The target is a putative Se/S carrier protein-like domain-containing protein from Tissierellia.

Target sequence: MDYKHYICVFKSKNMAVYMLTILERLGHKNFQLISTPCGIKAGCSYSIKFSNMRYFTIIEREAIKIGAEIEGVYLAERRNGRRIIKKVII

Starting nanobody sequence: EVQLVESGGGLVQPGGSLTLSCAASGFTFSDYHMAWYRQAPGKKRELVAYIETGGNTYYMKSVKGRFTISRDNAKNSVYLQMNSLRAEDTAVYYCAAVDRRTYDNYWGQGTLVTVSS

Predicted starting complex, target first:
Amino acid sequence: MDYKHYICVFKSKNMAVYMLTILERLGHKNFQLISTPCGIKAGCSYSIKFSNMRYFTIIEREAIKIGAEIEGVYLAERRNGRRIIKKVII
Amino acid sequence: EVQLVESGGGLVQPGGSLTLSCAASGFTFSDYHMAWYRQAPGKKRELVAYIETGGNTYYMKSVKGRFTISRDNAKNSVYLQMNSLRAEDTAVYYCAAVDRRTYDNYWGQGTLVTVSS
């Protein structure tokens, strides 16, 4: 199944869970918690998935309020059964 | 039409100060959150400072205590006072307006700040 989405990775291991709680409490519906793909980071960590880069500025603003540090944002695509992950250059 | 025009950038020595200004037009300024972003060559754009419609302010960790964001709703302007400047503060600084309801963003053209001895 083909797809395209973005993944926000935080420096701190537990920050994605806390951030998603804040985003949901504020009424944002465009974010999902996922396990961080192995191609990005080894180990047990979580990241935030979203469909469009316009939503990333929402994460940025909430992150600055709580002092959360963002490691990076990645584009994840699946085409013809192959998964590709690239770091976003902005 | 929406316009954001930054000014006040320039060359300054480490430890110096600059004030950036952003003049806004084409929208109801008091309904918008305002922000300063920066982008150094070859690096990702980052949120530096953010001021809500209600006046609450937030800062990235590395500038807290050195930079102050403020807004003047009567002049449709947002400011960034930058003190104790460091070489790592060198970047193009962008003013951004954020619709508080839709999260739509409008961006200025940027103003260059160079901190060099």
């Amino acid at each position: 199944m083909d797809y395209k989405h973005y993944i926000c990775v935080f420096k701190s291991k537990n920050m994605a869970v806390y951030m998603l709680t804040i985003l949901e409490r504020l009424g944002h519906k465009n974010f999902q918690l996922i396990s961080t793909p192995c191609g990005i980071k080894a180990g047990c960590s979580y990241s935030i998935k979203f469909s469009n880069m316009r939503y990333f500025t929402i994460i940025e603003r909430e992150a600055i309020k709580i002092g959360a540090e963002i490691e990076g944002v990645y584009l994840a695509e699946r085409r013809n059964g192959r998964r590709i992950i690239k770091k976003v250059i902005i | 039409e929406v316009q954001l025009v930054e000014s006040g950038g320039g060359l300054v020595q480490p430890g110096g100060s600059l004030t950036l200004s952003c003049a806004a037009s084409g929208f109801t300024f008091s309904d918008y959150h305002m922000a300063w972003y920066r982008q150094a060559p070859g690096k990702k754009r980052e949120l530096v400072a953010y001021i809500e419609t209600g006046g609450n302010t937030y800062y990235m960790k590395s500038v807290k205590g050195r930079f102050t964001i403020s807004r003047d709703n009567a002049k449709n302007s947002v400011y960034l006072q930058m003190n104790s400047l460091r070489a790592e503060d060198t970047a193009v600084y962008y003013c951004a307006a954020v619709d508080r309801r839709t999260y739509d963003n409008y961006w200025g053209q940027g103003t260059l700040v160079t901190v060099s001895s």

All structures and binding outcomes here are computational predictions, and none has been measured in an experiment.

## Variant 1: position 58

Substituting Y to M at position 58, in the binder's CDR2 (numbering is sequential along each chain), gives a far poorer predicted binder. In the starting design, Y58 lies against the target's I64 and K65. With methionine, the nanobody cannot be placed reliably on the target, so a flexible, nonpolar chain appears to be no substitute for the ring. The starting design remains the reference.

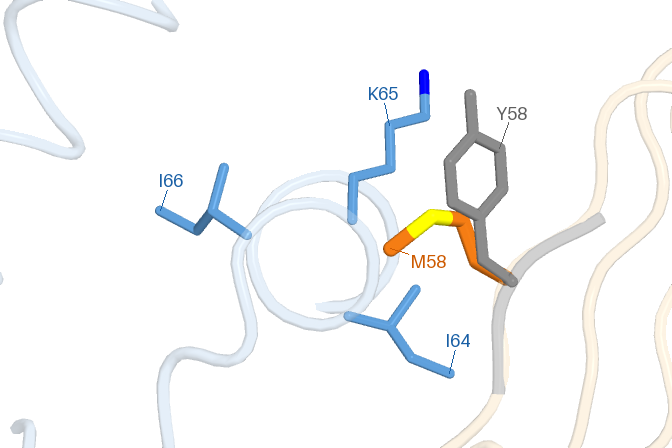
Y to M at position 58 on the starting pose, with the old side chain gray, the new one orange and target residues I64, K65 and I66 blue. Only one of the repeated predictions is pictured each time, with dashes for its possible hydrogen bonds; the text goes by what most predictions agree on, which may be fewer bonds.

## Variant 2: position 50

With Y to D at position 50, also in CDR2, the modelled interaction gets much weaker. The binder's Y50 rests against the target's R61. Aspartate could in principle pair with that arginine, but no dependable complex emerges, perhaps because a short carboxylate lacks the broad surface of a ring.

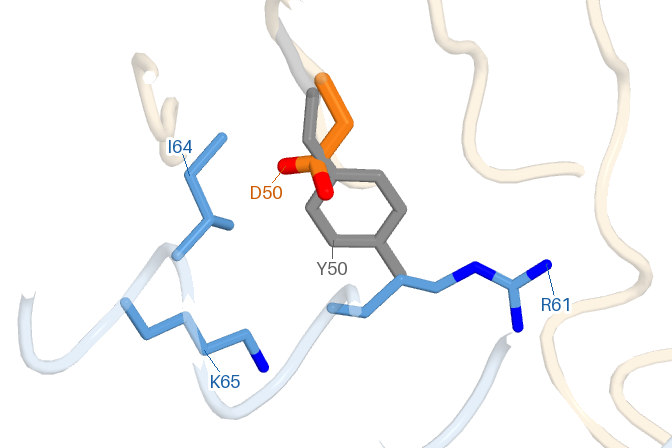
Y to D at position 50, overlaid on the starting pose beside target residues R61, I64 and K65.

## Variant 3: position 50

The variant with Y to R at position 50 is predicted to bind far more weakly than the reference. Its placement is uncertain, so there are no new contacts to read. Arginine removes the ring that meets the target's R61 and brings a positive charge toward it, and either change could be costly.

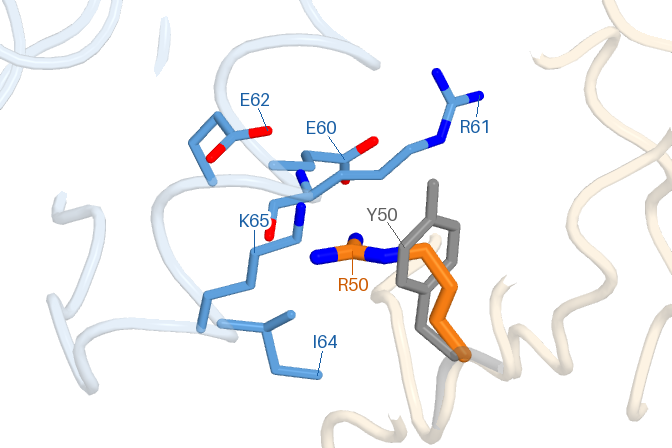
Y to R at position 50 on the starting pose, with target residues E60, R61, E62, I64 and K65.

## Variant 4: positions 58 and 103

Combining Y to T at position 58 with Y to L at position 103 gives a better predicted binder. T58 keeps the packing against the target's I64 and K65. In CDR3, Y103 hydrogen bonds to the target's H28 and lies against H28 and I58. L103 gives up the hydrogen bond but keeps the packing and extends it to the target's F31 and Y55, aromatic neighbours that suit a nonpolar side chain.

The binder's E52 also gains packing and a salt bridge with the target's R61. Neither substitution can be credited alone, and both pass into the new reference.

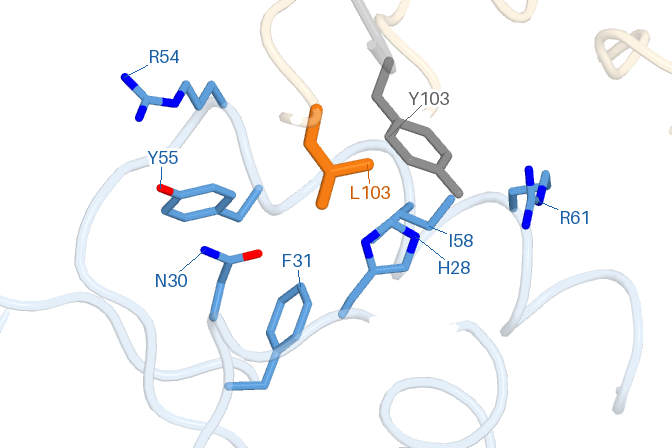
Y to L at position 103, among target residues including H28, F31, Y55 and I58.

## Variant 5: position 50

Y to E at position 50 underperforms the new reference in silico by a wide margin. Glutamate reaches farther than aspartate, yet trading the ring on the target's R61 for an acid again leaves no trustworthy pose. Opposite charge alone seems insufficient here.

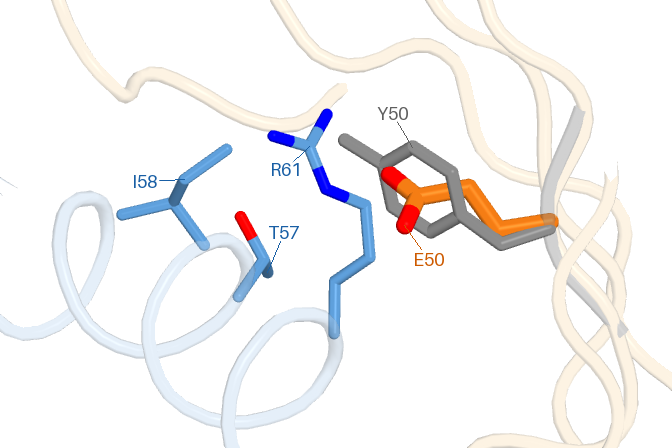
Y to E at position 50, overlaid on the reference pose near target residues T57, I58 and R61.

## Variant 6: position 58

T to M at position 58 makes the modelled interaction much weaker. Threonine sits against the target's I64 and K65, whereas the methionine variant has no well-defined binding mode. Methionine now fares badly in two backgrounds, which suggests that hydrophobicity alone does not satisfy this spot.

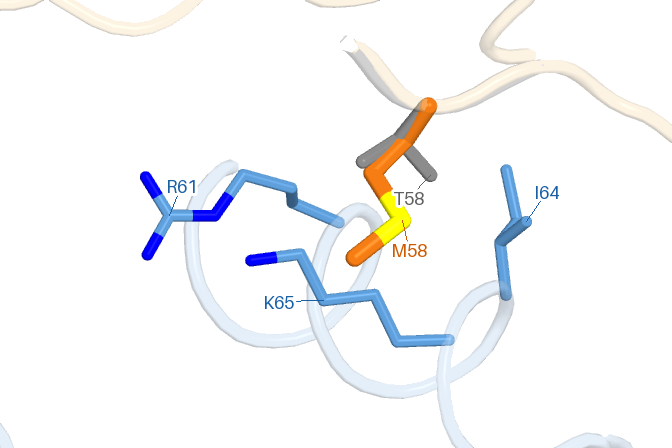
T to M at position 58 on the reference pose, with target residues R61, I64 and K65.

## Variant 7: positions 101 and 103

Together, R to S at position 101 and L to V at position 103 produce a far poorer predicted binder. In the reference, the binder's R101 only grazes the target's H28, while L103 nestles against the target's H28, F31, Y55 and I58. The variant cannot be positioned with confidence. Valine may be too short to span that patch, but the loss of R101 could also matter.

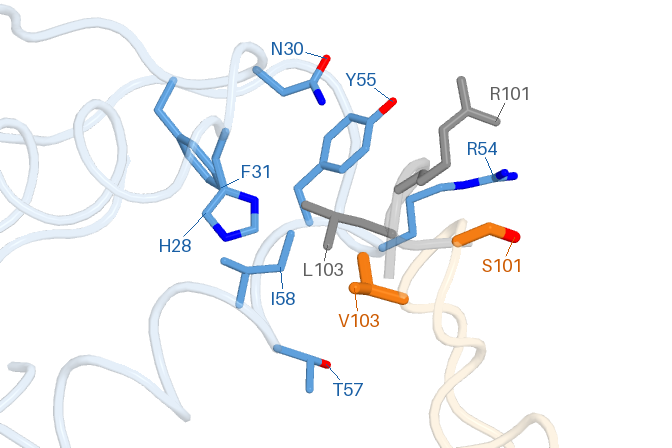
R to S at position 101 and L to V at position 103, with target residues including H28, F31, Y55 and I58.

## Variant 8: positions 59 and 98

With Y to R at position 59 and V to K at position 98, the nanobody is predicted to bind much more weakly. Both original residues are marginal contacts: Y59 in CDR2 brushes the target's I64, and V98 in CDR3 the target's T57. Such light contacts do not explain why the pose becomes unreliable. Either new positive charge might disturb the loops or be unwelcome near the target's basic side chains.

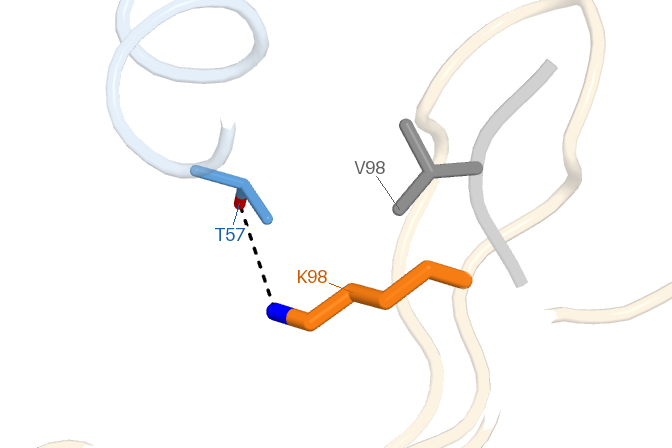
V to K at position 98, beside target residue T57.

## Variant 9: position 58

The substitution T to S at position 58 greatly underperforms in silico. Serine keeps the hydroxyl and lacks only a methyl group, yet the packing on the target's I64 and K65 gives way to an uncertain complex. Serine may simply offer too little bulk to sit against those side chains.

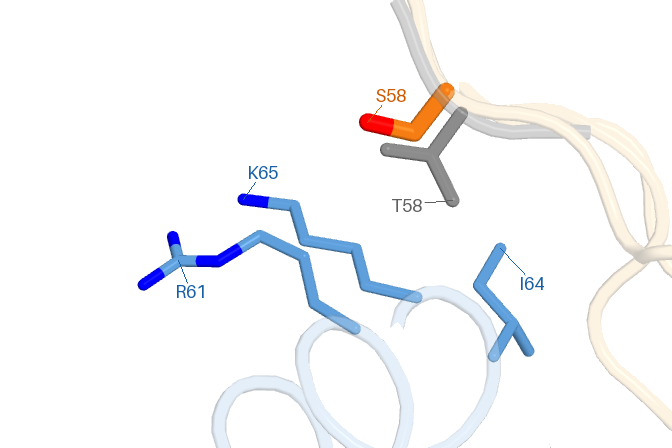
T to S at position 58, with target residues R61, I64 and K65.

## Variant 10: position 98

With V to I at position 98, the modelled interaction gets stronger. Both side chains make only glancing contact with the target's T57, so the contacts do not account for the gain. Isoleucine keeps valine's branching next to the backbone and adds a carbon, which might help support CDR3. This variant becomes the reference, carrying T58, I98 and L103.

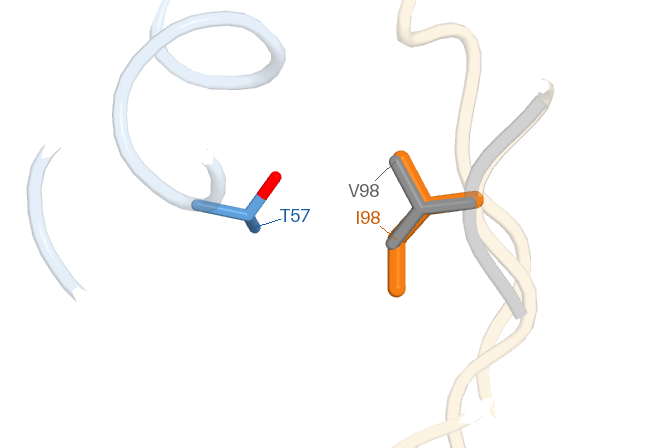
V to I at position 98, next to target residue T57.

## Variant 11: positions 52 and 58

E to W at position 52, paired with T to W at position 58, yields a much poorer predicted binder. In the reference, E52 forms salt bridges with the target's R61 and K65, though it also lies near the target's like-charged E62. T58 leans on the target's I64. The variant has no reliable pose, and lost charge pairing or crowding by either large ring could be responsible.

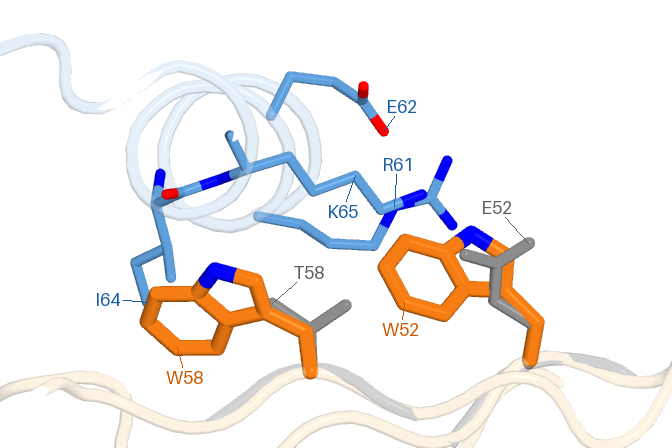
E to W at position 52 and T to W at position 58 on the reference pose, with target residues R61, E62, I64 and K65.

## Variant 12: position 98

After I to L at position 98, the binder is predicted to bind far more weakly. I98 hardly reaches the target's T57, so that contact cannot explain why its isomer leaves the complex unresolved. Valine and isoleucine both branch at the beta carbon, while leucine branches farther out, so the shape of the loop may depend on that feature.

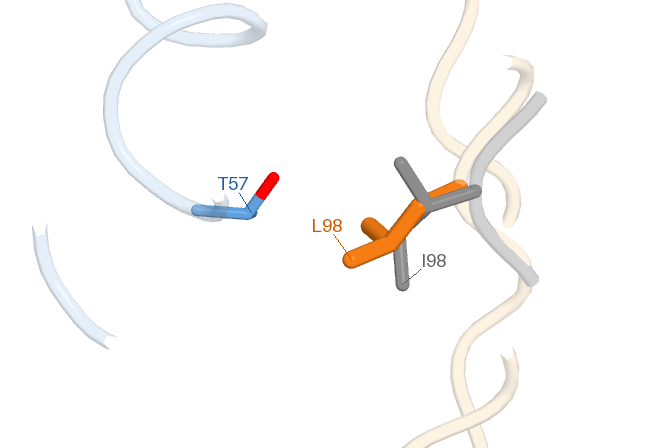
I to L at position 98, overlaid on the reference pose beside target residue T57.

## Variant 13: position 103

L to W at position 103 outperforms the reference in silico. Tryptophan retains leucine's contacts with the target's H28, Y55 and I58 and adds the target's R54. Its broad ring plausibly covers more of this patch of aromatic, aliphatic and arginine side chains.

Elsewhere, the binder's K44 gains a hydrogen bond to the backbone of the target's E71, while the binder's E52 and N105 stop packing against the target's R61 and R54, respectively. The reference now carries T58, I98 and W103.

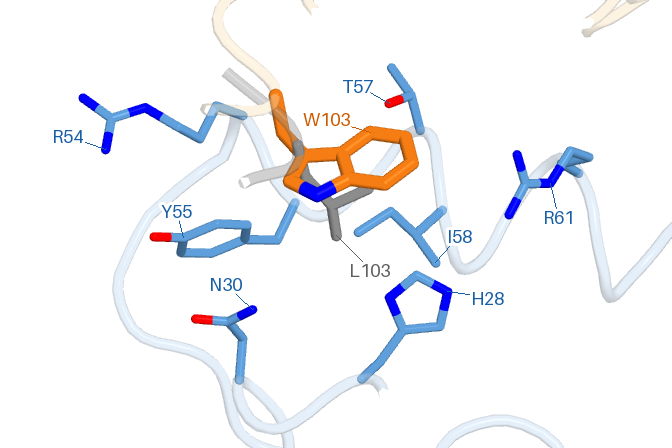
L to W at position 103, among target residues including H28, R54, Y55 and I58.

## Variant 14: positions 52 and 59

When E to N at position 52 accompanies Y to R at position 59, the modelled interaction gets far weaker. Neutral asparagine cannot reproduce the salt bridge from E52 to the target's R61, and no convincing pose remains. Y59 only skims the target's I64, but its replacement also features in variant 8, so the loss cannot be assigned to position 52 alone.

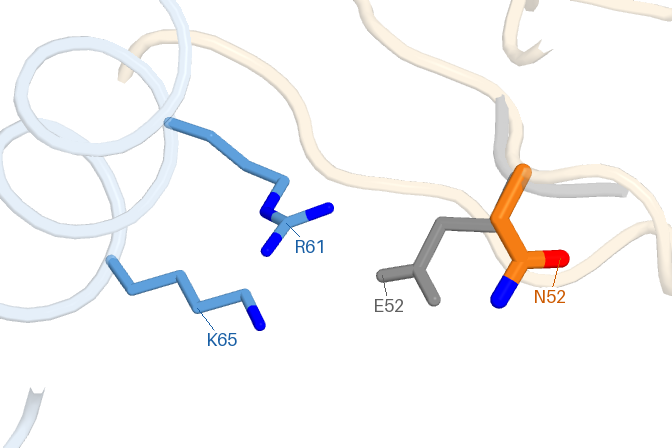
E to N at position 52 on the reference pose, with target residues R61 and K65.

## Variant 15: positions 52 and 103

The variant with E to L at position 52 and W to F at position 103 is a far poorer predicted binder. Leucine removes the charge that pairs with the target's R61, and phenylalanine offers a smaller ring to the target's H28, R54, Y55 and I58. The resulting arrangement is uncertain, and the two effects cannot be separated.

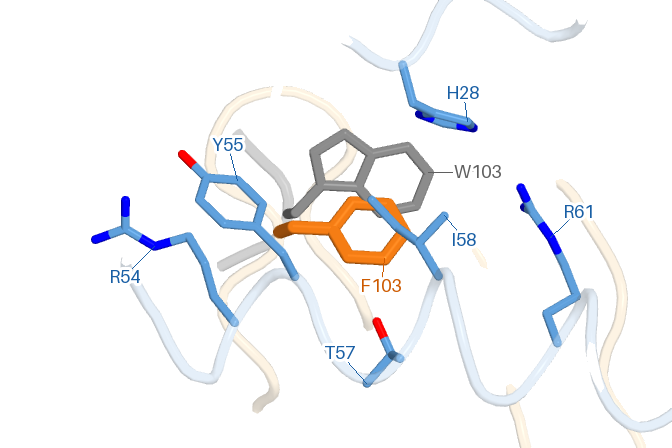
W to F at position 103 on the reference pose, with target residues including H28, R54, Y55 and I58.

## Variant 16: position 50

Y to E at position 50, now alongside I98 and W103, heavily underperforms in silico. As in variant 5, removing the ring from the target's R61 leaves the nanobody without a dependable placement. The gains in CDR3 apparently do not make Y50 dispensable.

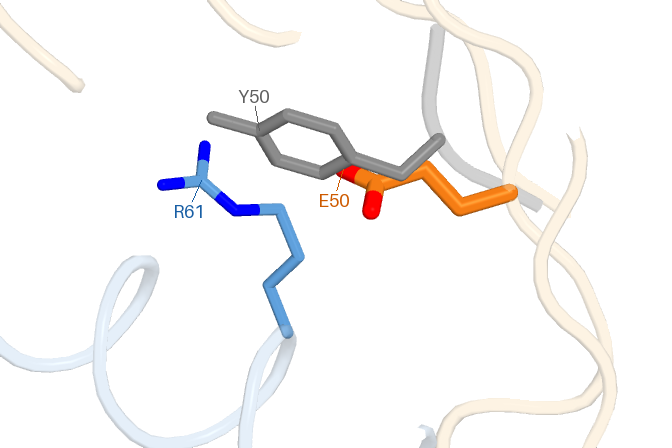
Y to E at position 50, beside target residue R61.

## Variant 17: position 103

With W to Q at position 103, the nanobody is predicted to bind more weakly. Glutamine still lies against the target's R54, Y55 and I58 but loses the target's H28. The hydrogen bond from the binder's Q39 to the backbone of the target's I90 also disappears. A slimmer, polar side chain seems able to occupy this patch while covering it less well, and W103 stays.

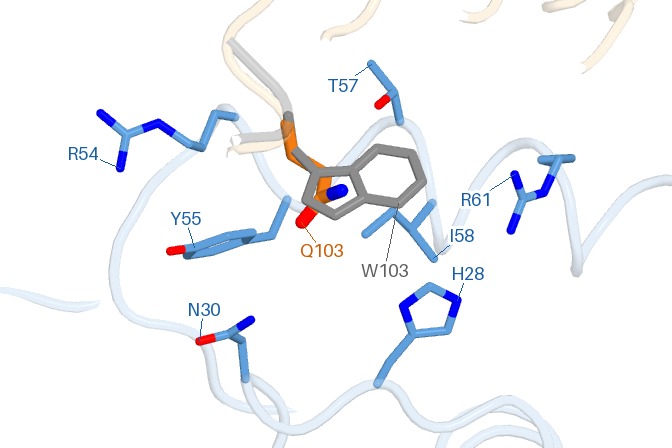
W to Q at position 103, with target residues including H28, R54, Y55 and I58.

## Variant 18: position 58

T to D at position 58 leaves the modelled interaction essentially unchanged. Aspartate preserves the packing on the target's I64 and K65 and adds a salt bridge to the target's R61. The binder's E52 regains packing against that arginine, but the binder's K44 loses its hydrogen bond to the target's E71 backbone. These changes may offset one another, and the reference keeps T58.

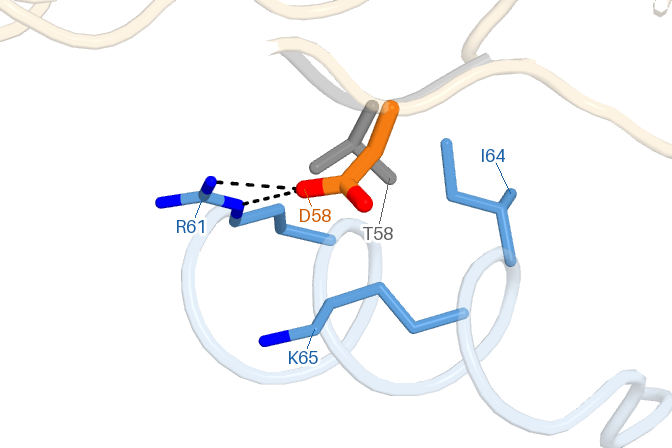
T to D at position 58, with target residues R61, I64 and K65.

## Variant 19: position 59

Y to E at position 59 gives a much poorer predicted binder. Y59 has only a faint contact with the target's I64, which does not explain why the variant lacks a credible pose. The tyrosine may instead support the binder's own structure around CDR2, a role a charged side chain could fill poorly.

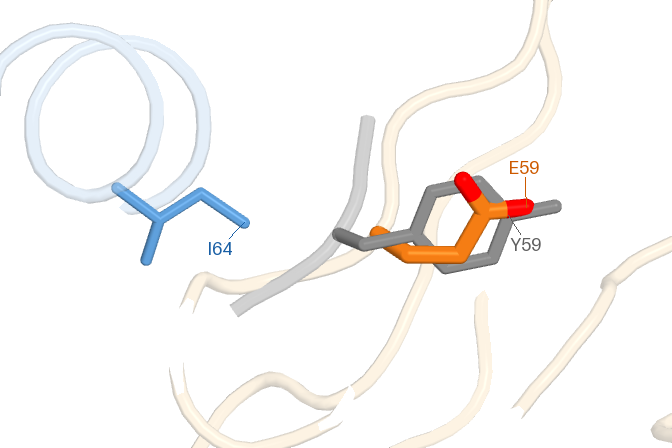
Y to E at position 59, overlaid on the reference pose near target residue I64.

## The resulting design and what the predictions favor

The best design overall is variant 13, which is predicted to bind far more tightly than the start and has a confidently modelled interface. It carries Y to T at position 58, V to I at position 98 and Y to W at position 103.

Final sequence: EVQLVESGGGLVQPGGSLTLSCAASGFTFSDYHMAWYRQAPGKKRELVAYIETGGNTTYMKSVKGRFTISRDNAKNSVYLQMNSLRAEDTAVYYCAAIDRRTWDNYWGQGTLVTVSS

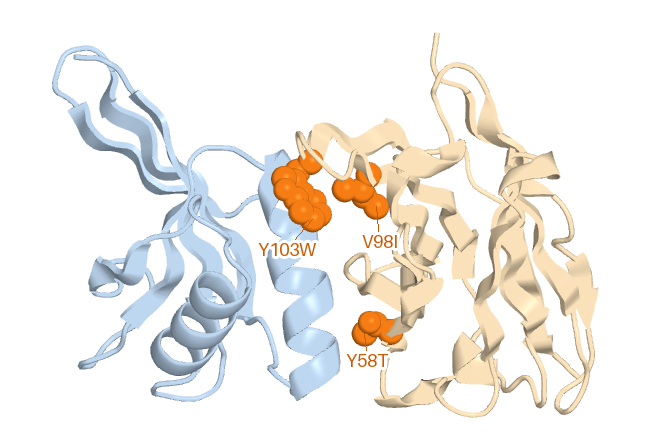
The final complex, with the target pale blue, the binder pale orange and the side chains that differ from the start as orange spheres.

In CDR3, the predictions favor a large hydrophobic side chain at position 103, against the target's H28, R54, Y55 and I58. Tryptophan does better there than leucine or glutamine. Position 98 favors beta branching, with isoleucine ahead of valine, despite its minimal contact.

In CDR2, they favor tyrosine at position 50 against the target's R61, and a compact threonine or aspartate at position 58 against the target's I64 and K65. The binder's E52 pairs with the target's R61 and looks worth keeping, although it is never substituted alone.

Other modelled contacts are untested by substitution. The binder's D104 and N105 engage the target's R54. Framework residues Y37 and R45 make polar contacts with the target's E60, and the binder's L47 lies against the target's E60, R61 and I64. The binder's Q39 and K44 hydrogen bond to the target backbone at I90 and E71.

The predictions argue against charged residues at binder position 50, methionine or serine at 58, glutamate in place of Y59, and leucine at 98, even where the substitution looks conservative or the residue scarcely meets the target.